The target is the microcin J25-processing protein McjB C-terminal domain-containing protein from Micromonospora.

Target sequence: MATSGMVTLVRRANTAVRLVPGLIRLARGSGLAGVRLAFWTVRARRRVRRQLTRGGLPAVRLPGPPPGTDPDVMHRALRRDRANCLESALVRQRWYAARRISRTIVIGVTAPSAGFHAHAWLDGDTDAEREKMVELLRHPTPATWLS

Starting nanobody, numbered sequentially along its chain: QVQLVESGGGLVQPGGSLRLSCVASGFTSNLGYIEFMGWFRQAPGKEREGLSRILLSENGVTSYSDSVKGRFTISRDNAKNTVYLQMNSLKPEDTAVYYCARGLLKLAEMPFYDYWGQGTQVTVSS

The two are predicted to dock like this:
């Protein structure tokens, strides 16, 4: 009989709802799929940071995101987890790749007279900082992510 | 030991040309860093000004400040570990001490310059 499984499921749902106020609002607005995307996003961002530290861009490998949800959930999770521009670009690139959309990461640096600052974005982004940048390199979507 | 040594400065008349060299030694590649060489100048009583930067990777992307764009050209010879600044159409306003510097960008961090040359004087005067 499924009665024991039902009680366990209800307890797990109640526990998740009480853990973090942001998670409560997310579950009400985006459902379980939104919560799953938020968790995937935070784990992906943290994995990217570790991999970049170890071996730079070639070392980055990410699992696919959970299916079918609003990218605004991902964007908010990246901001709350304090992702920098490159970490955000890589996580977003992976998300687009799972939808079979190839977006290239662009990395740029300020002109010599404007100090020494770097920025990363996806091609097609509307990003005011990119206008101040000299492009250094492009990192296309890995082919293995597009299958 | 990392060293940067500038040469090629001197006295030149307005409209003239000079070619500065910056010889780098003791550098070792670090995993995860993107390396640059840059040229700067500082005139008496003024702040140090960034003029040009070259990426030391294969694509060799260059960039220039507006004050020198079109007149100055940065280039490099990797076999000699040397970076050049060709300065054409020199003006009295270009009179300054010129420095080269090595810059580093580790992805996801702020870039910085960690080594500087001693400087070479360029004087543009009649």
């Amino acid at each position: 009989m499924a009665t024991s499984g039902m009680v366990t499921l209800v307890r797990r749902a109640n526990t998740a709802v009480r853990l973090v106020p942001g998670l409560i609002r997310l579950a009400r607005g985006s459902g379980l799929a939104g919560v799953r995307l938020a968790f995937w996003t935070v784990r992906a961002r943290r994995r990217v940071r570790r991999q970049l530290t170890r071996g730079g861009l070639p070392a980055v490998r990410l699992p696919g995101p959970p299916p079918g949800t609003d990218p605004d959930v991902m964007h908010r999770a990246l901001r709350r987890d304090r992702a920098n521009c490159l970490e955000s670009a890589l996580v977003r690139q992976r998300w687009y790749a799972a939808r079979r959309i190839s977006r290239t990461i662009v990395i740029g640096v300020t002109a010599p007279s404007a100090g020494f600052h770097a920025h990363a974005w996806l091609d097609g982004d509307t990003d005011a900082e990119r206008e101040k940048m000299v492009e250094l390199l492009r990192h296309p979507t890995p082919a293995t992510w597009l299958s | 030991q990392v060293q940067l040594v500038e040469s090629g400065g001197g006295l030149v008349q307005p409209g003239g040309s000079l070619r500065l060299s910056c010889v780098a030694s003791g550098f070792t590649s670090n995993l995860g860093y993107i390396e640059f060489m840059g040229w700067f100048r500082q005139a008496p009583g003024k702040e140090r000004e960034g003029l040009s930067r070259i990426l030391l990777s294969e694509n060799g992307v260059t960039s220039y400040s507006d004050s020198v764009k079109g007149r100055f050209t940065i280039s490099r010879d990797n076999a000699k570990n040397t970076v050049y600044l060709q300065m054409n159409s020199l003006k009295p306003e270009d009179t300054a001490v010129y420095y080269c510097a090595r810059g580093l960008l580790k992805l996801a961090e702020m870039p910085f310059y960690d080594y500087w040359g001693q400087g070479t004087q360029v004087t543009v005067s009649s």

All structures and binding effects described here are computational predictions, not experimental measurements.

The first round changes binder glycine 103 to leucine in CDR3, and predicted affinity increases. Glycine only grazes target Phe116, whereas leucine packs against the ring, probably filling empty space. Binder Ile34 also gains contacts with target Ile107, Leu136 and Leu137, although binder Phe36 and Pro111 leave target Phe116 and binder Asn59 loses a hydrogen bond. The substitution is kept.

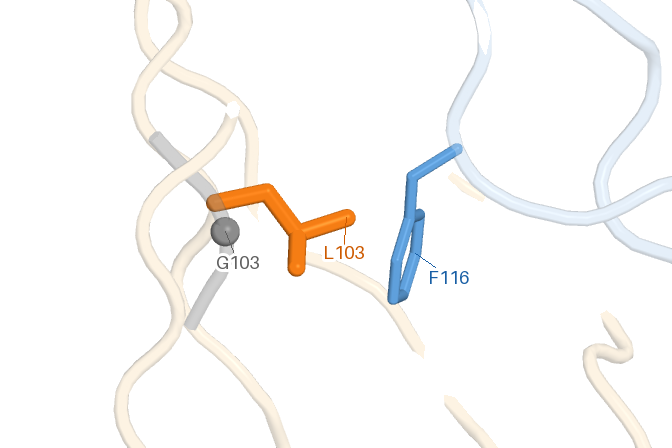
Glycine 103 to leucine beside target Phe116, with the old side chain gray, the new one orange and target residues blue. Each close-up shows one of several predicted models, with close polar atoms joined by dashes; some don't hold up in repeat predictions, and the text doesn't count them.

Round two changes phenylalanine 36 to arginine in CDR1 and leucine 107 to methionine in CDR3. The pair is predicted to be strongly deleterious and is discarded. Binder Phe36 had rested on target Val109 and Leu136, and binder Leu107 on target Leu86. The variant cannot be placed reliably on the target. A charge on that nonpolar surface may be costly, but either substitution could be responsible.

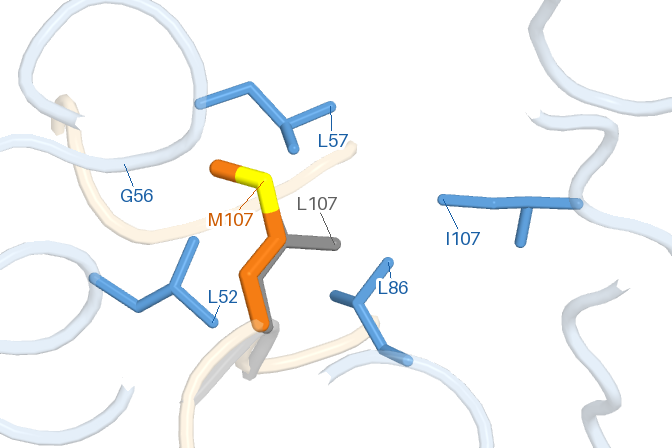
Leucine 107 to methionine, with target Leu52, Leu57, Leu86 and Ile107.

Round three combines threonine 62 to methionine in CDR2 with leucine 103 to methionine and leucine 107 to valine. Predicted affinity decreases sharply, so none is kept. Position 62 has no stable contact either way, Met103 still meets target Phe116, and Val107 touches target Leu52 as well as Leu86. These contacts hardly explain the drop, though binder Ile34 loses target Leu136 and binder Phe36 loses target Val109.

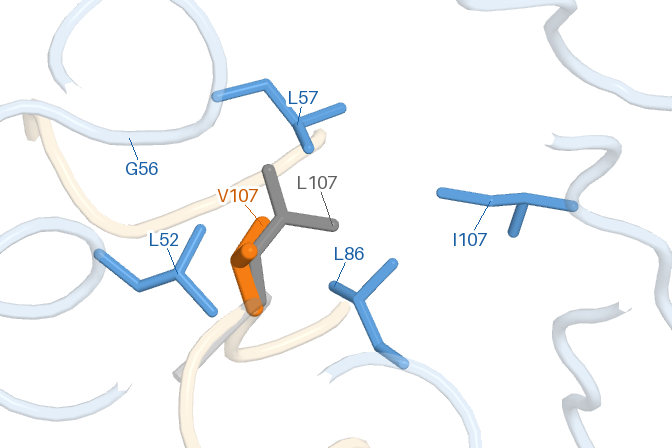
Leucine 107 to valine, with target Leu52, Leu57, Leu86 and Ile107.

In round four, leucine 105 to isoleucine and alanine 108 to serine, both in CDR3, are together predicted to be strongly deleterious. Ile105 keeps target Ala118 and adds Phe116. Ser108 trades alanine's packing on target Leu52 and Thr53 for a backbone hydrogen bond to target Asn84, while binder Ile34, Phe40 and Phe112 lose contacts. Altered branching or added polarity may unsettle the loop, and both substitutions are dropped.

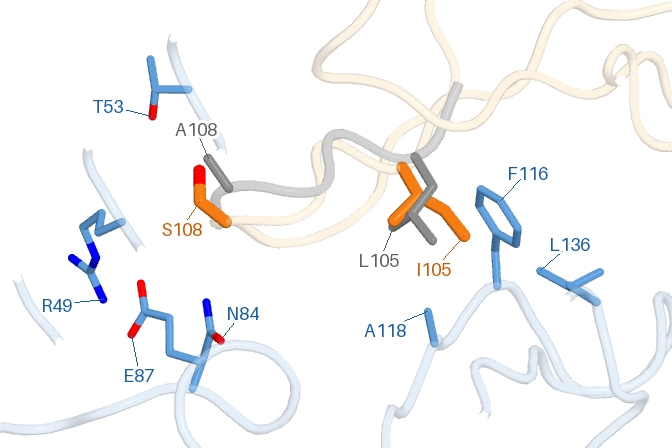
Alanine 108 to serine and leucine 105 to isoleucine, with target Thr53, Asn84, Phe116 and Ala118.

Round five changes leucine 31 to proline and glycine 32 to alanine in CDR1, plus leucine 55 to tyrosine in CDR2. Predicted affinity increases. Pro31 settles against target Gly55 and binder Tyr55 against target Leu136, where the leucines made only glancing contact, while Ala32 brushes the target around Thr53. Binder Asn59 regains its hydrogen bond to the backbone of target Leu136. A stiffer loop and a broad aromatic face may both help, and all three substitutions carry forward.

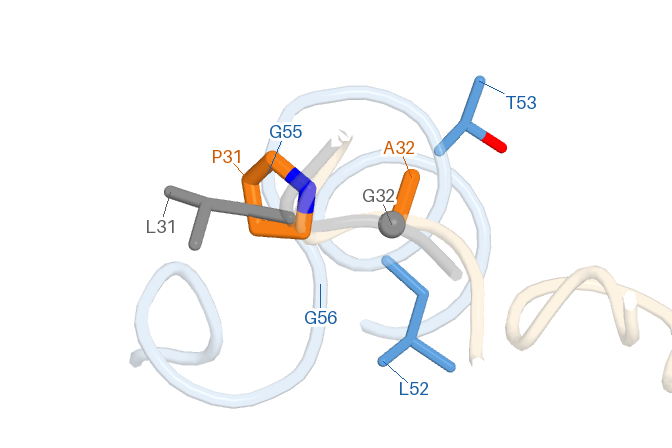
Glycine 32 to alanine and leucine 31 to proline, with target Leu52, Thr53, Gly55 and Gly56.

Round six tries leucine 103 to threonine and glutamate 109 to aspartate in CDR3, a pair predicted to be neutral. Thr103 still packs against target Phe116, suggesting that a smaller side chain can serve here. Asp109 forms a salt bridge with target Arg49 but also lies near target Glu87, so attraction and repulsion may cancel. The best design so far is unchanged.

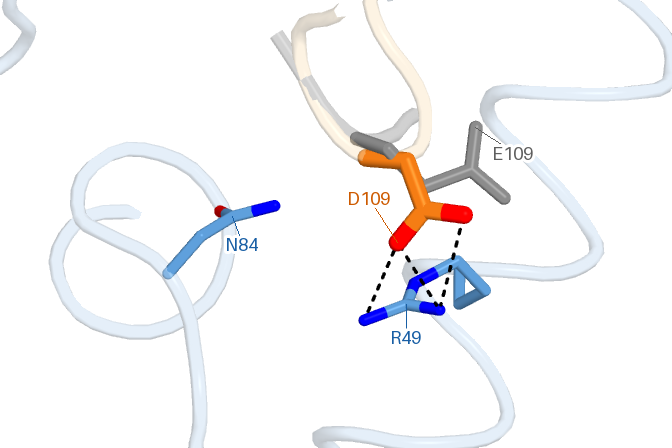
Glutamate 109 to aspartate, with target Arg49 and Asn84.

Round seven changes isoleucine 34 to leucine and glutamate 35 to aspartate in CDR1, and valine 61 to alanine in CDR2. Predicted affinity holds level, and the set is not kept. Leu34 preserves packing on target Ile107 and Leu137, position 35 has no lasting contact, and Ala61 gives up only faint ones. Some packing disappears elsewhere without an apparent net cost.

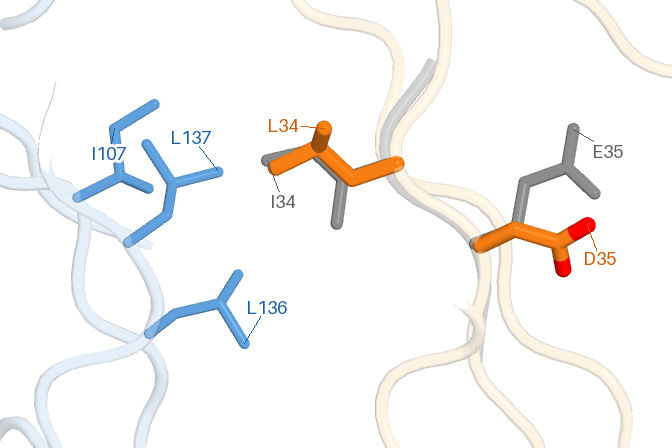
Isoleucine 34 to leucine and glutamate 35 to aspartate, with target Ile107, Leu136 and Leu137.

Round eight introduces leucine 103 to aspartate, leucine 107 to lysine and phenylalanine 112 to leucine, all in CDR3. Predicted affinity decreases steeply, and they are rejected. The original side chains covered target Leu52, Leu86 and Phe116 through Ala118, while the variant yields no dependable model of the complex. Burying charges and removing an aromatic ring are both plausible causes, which this round cannot separate.

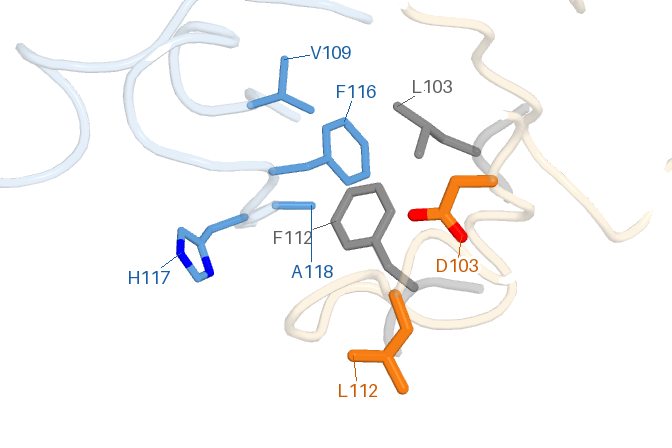
Phenylalanine 112 to leucine and leucine 103 to aspartate, with target Val109, Phe116, His117 and Ala118.

Round nine pairs isoleucine 34 to leucine with proline 111 to serine in CDR3. This is predicted to be beneficial, and both are kept. Leu34 retains target Leu137 but loses Ile107, and position 111 makes no stable contact before or after. Binder Met110 gains target Cys85, while binder Phe36 and Leu107 shed some packing. Removing proline may let the loop settle differently, but the contacts do not clearly explain the gain, and neither substitution is tested alone.

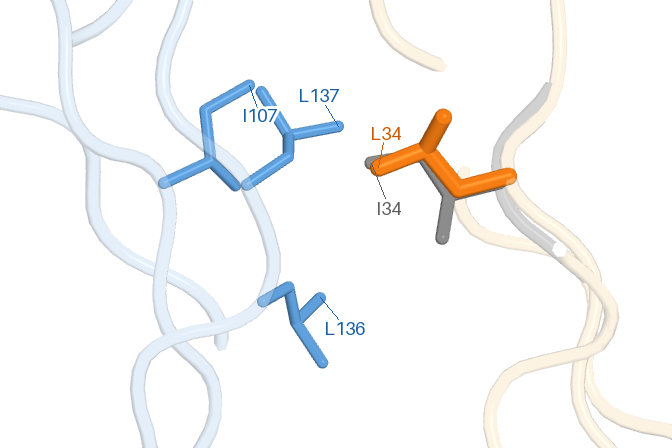
Isoleucine 34 to leucine, with target Ile107, Leu136 and Leu137.

In round ten, tyrosine 33 to phenylalanine in CDR1 and glutamate 109 to threonine are predicted to be neutral and are left behind. Neither ring at position 33 engages the target steadily. Glu109 only skims target Arg49 and Asn84, and threonine skims just the latter, so the charge seems to contribute little.

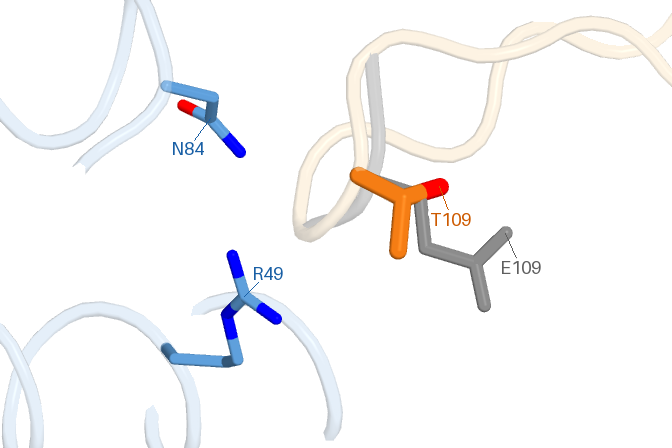
Glutamate 109 to threonine, with target Arg49 and Asn84.

Round eleven changes proline 31 to alanine and glutamate 35 to aspartate, leaving predicted affinity about the same. Ala31 touches target Gly55 more lightly than proline, and position 35 still has no steady partner. New packing of binder Phe36 on target Val109 and binder Val61 on target Leu136 may compensate. Neither substitution is adopted.

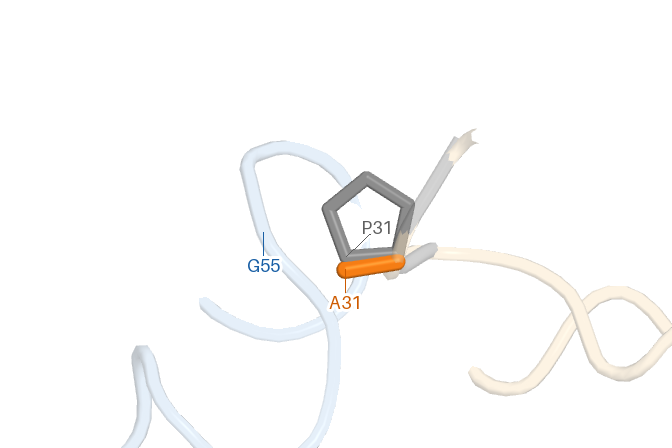
Proline 31 to alanine, with target Gly55.

Round twelve tests asparagine 59 to serine in CDR2 and leucine 104 to lysine in CDR3. The pair is predicted to be neutral and is not kept. The shorter serine loses the hydrogen bond to the backbone of target Leu136. Position 104 has no persistent target contact, so the new charge can probably stay in water.

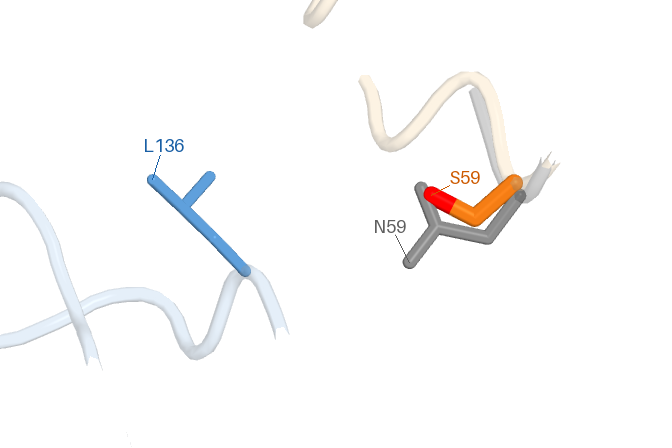
Asparagine 59 to serine, with target Leu136.

Round thirteen changes only phenylalanine 36 to leucine, and predicted affinity is essentially unchanged. Leucine still rests on target Leu136, suggesting that this site needs a nonpolar side chain more than an aromatic ring. Elsewhere, binder Arg53 exchanges packing on target Val109 for contacts with Gly115 and Phe116. The best design so far retains phenylalanine.

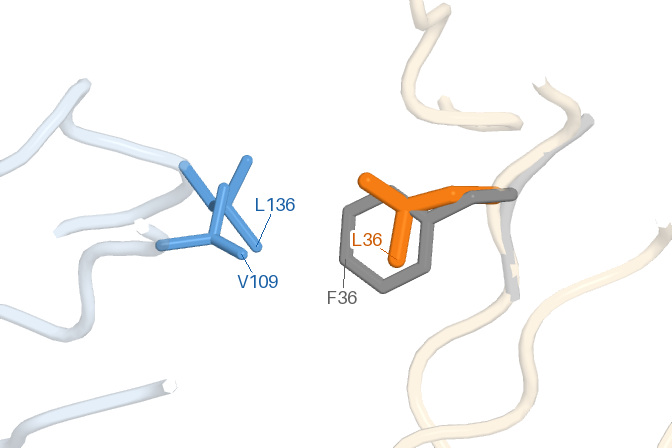
Phenylalanine 36 to leucine, with target Val109 and Leu136.

Round fourteen combines serine 29 to tyrosine in CDR1, asparagine 59 to threonine and glutamate 109 to threonine. The set is predicted to be neutral and is dropped. Tyr29 finds no steady partner, Thr59 loses the hydrogen bond to target Leu136, and Thr109 only brushes target Asn84. Binder Phe36 regains target Val109 with no overall benefit.

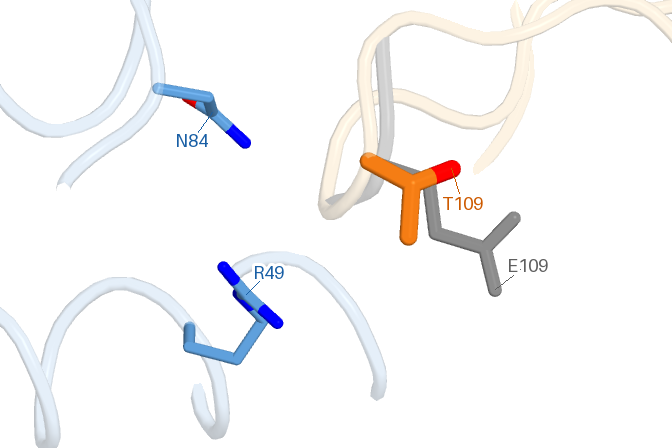
Glutamate 109 to threonine, shown beside target Arg49 and Asn84.

Round fifteen makes serine 29 to tyrosine alone, and predicted affinity stays level. Neither residue holds a contact with the target, so the added ring apparently has nothing to pack against. Serine remains.

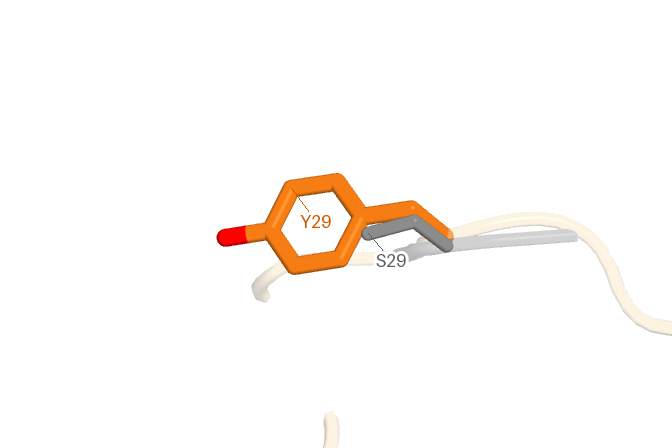
Serine 29 to tyrosine, with no target residue near enough to draw.

In round sixteen, tyrosine 33 to phenylalanine, asparagine 59 to threonine and glutamate 109 to threonine are together predicted to be neutral. Position 33 remains unengaged, and the threonines only graze target Leu136 and Asn84. Target Phe116 loses binder Trp116 but gains binder Arg53, perhaps an even trade. The best design so far stands.

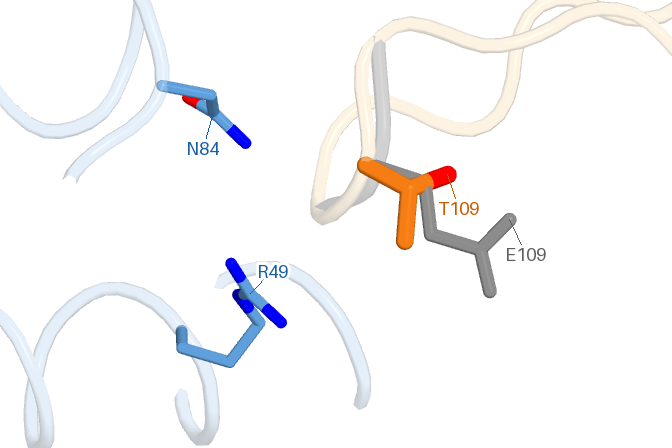
Glutamate 109 to threonine, near target Arg49 and Asn84.

Round seventeen isolates asparagine 59 to threonine, with no appreciable change in predicted affinity. The hydrogen bond to the backbone of target Leu136 gives way to a light touch. The bond therefore seems dispensable, perhaps because water satisfies the same groups about as well. The substitution is not kept.

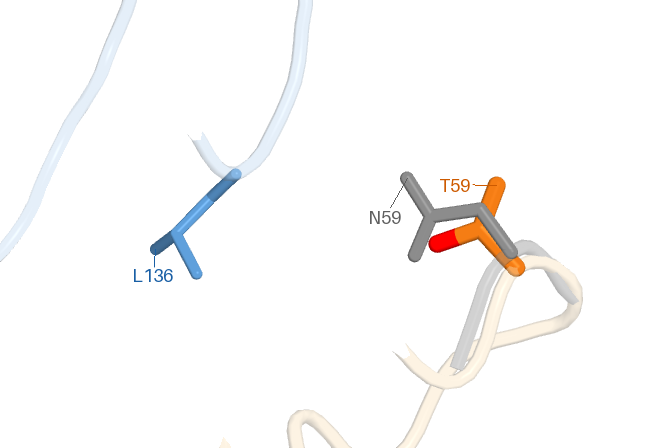
Asparagine 59 to threonine, with target Leu136.

Round eighteen changes arginine 53 to threonine in CDR2 and leucine 105 to lysine. Predicted affinity decreases, and the pair is rejected. Arg53 had packed on target Val109 and hydrogen bonded to the backbone of target Thr110, whereas the shorter threonine meets target Pro112 and Phe116 instead. Lys105 still contacts target Ala118 but brings a charge to a nonpolar spot, and binder Leu34, Phe40 and Ser63 lose contacts. Either substitution may account for the cost.

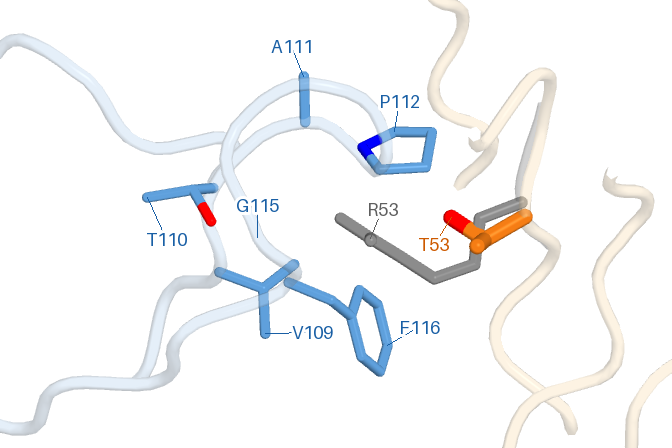
Arginine 53 to threonine, with target Val109, Thr110, Pro112 and Phe116.

The best design overall comes from round nine, with predicted affinity far above that of the start and a confidently modelled interface. It carries leucine 31 to proline, glycine 32 to alanine, isoleucine 34 to leucine, leucine 55 to tyrosine, glycine 103 to leucine and proline 111 to serine.

Final sequence: QVQLVESGGGLVQPGGSLRLSCVASGFTSNPAYLEFMGWFRQAPGKEREGLSRIYLSENGVTSYSDSVKGRFTISRDNAKNTVYLQMNSLKPEDTAVYYCARLLLKLAEMSFYDYWGQGTQVTVSS

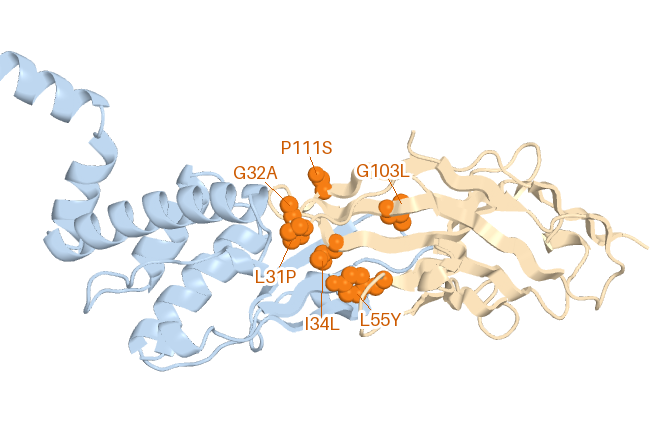
The whole final complex, with the target pale blue, the binder pale orange and side chains that differ from the start as orange spheres.

Against this target, the predictions favor broad nonpolar packing. Target Phe116 is surrounded by binder Leu103 and Phe112 and framework residues Phe40 and Trp116, and giving position 103 a side chain that reaches it is the one gain traced to a single substitution. Binder Leu105, Leu107 and Met110 cover target Ala118, Leu86 and Cys85, while the small binder Ala108 fits against target Leu52 and Thr53. The target strand bearing Leu136 and Leu137 suits hydrophobic or aromatic residues at binder positions 34, 36 and 55. The long binder Arg53 reaches the backbone of target Thr110, and serine at binder position 111 is favored in combination with Leu34.

The predictions argue against charges at binder positions 36, 103, 105 and 107, and for caution in reshaping Leu105 or Leu107 or replacing Arg53 or Ala108, although all these warnings come from combined substitutions. Binder positions 29, 33, 35, 59, 61, 104 and 109 tolerate the changes tried but offer no predicted gain.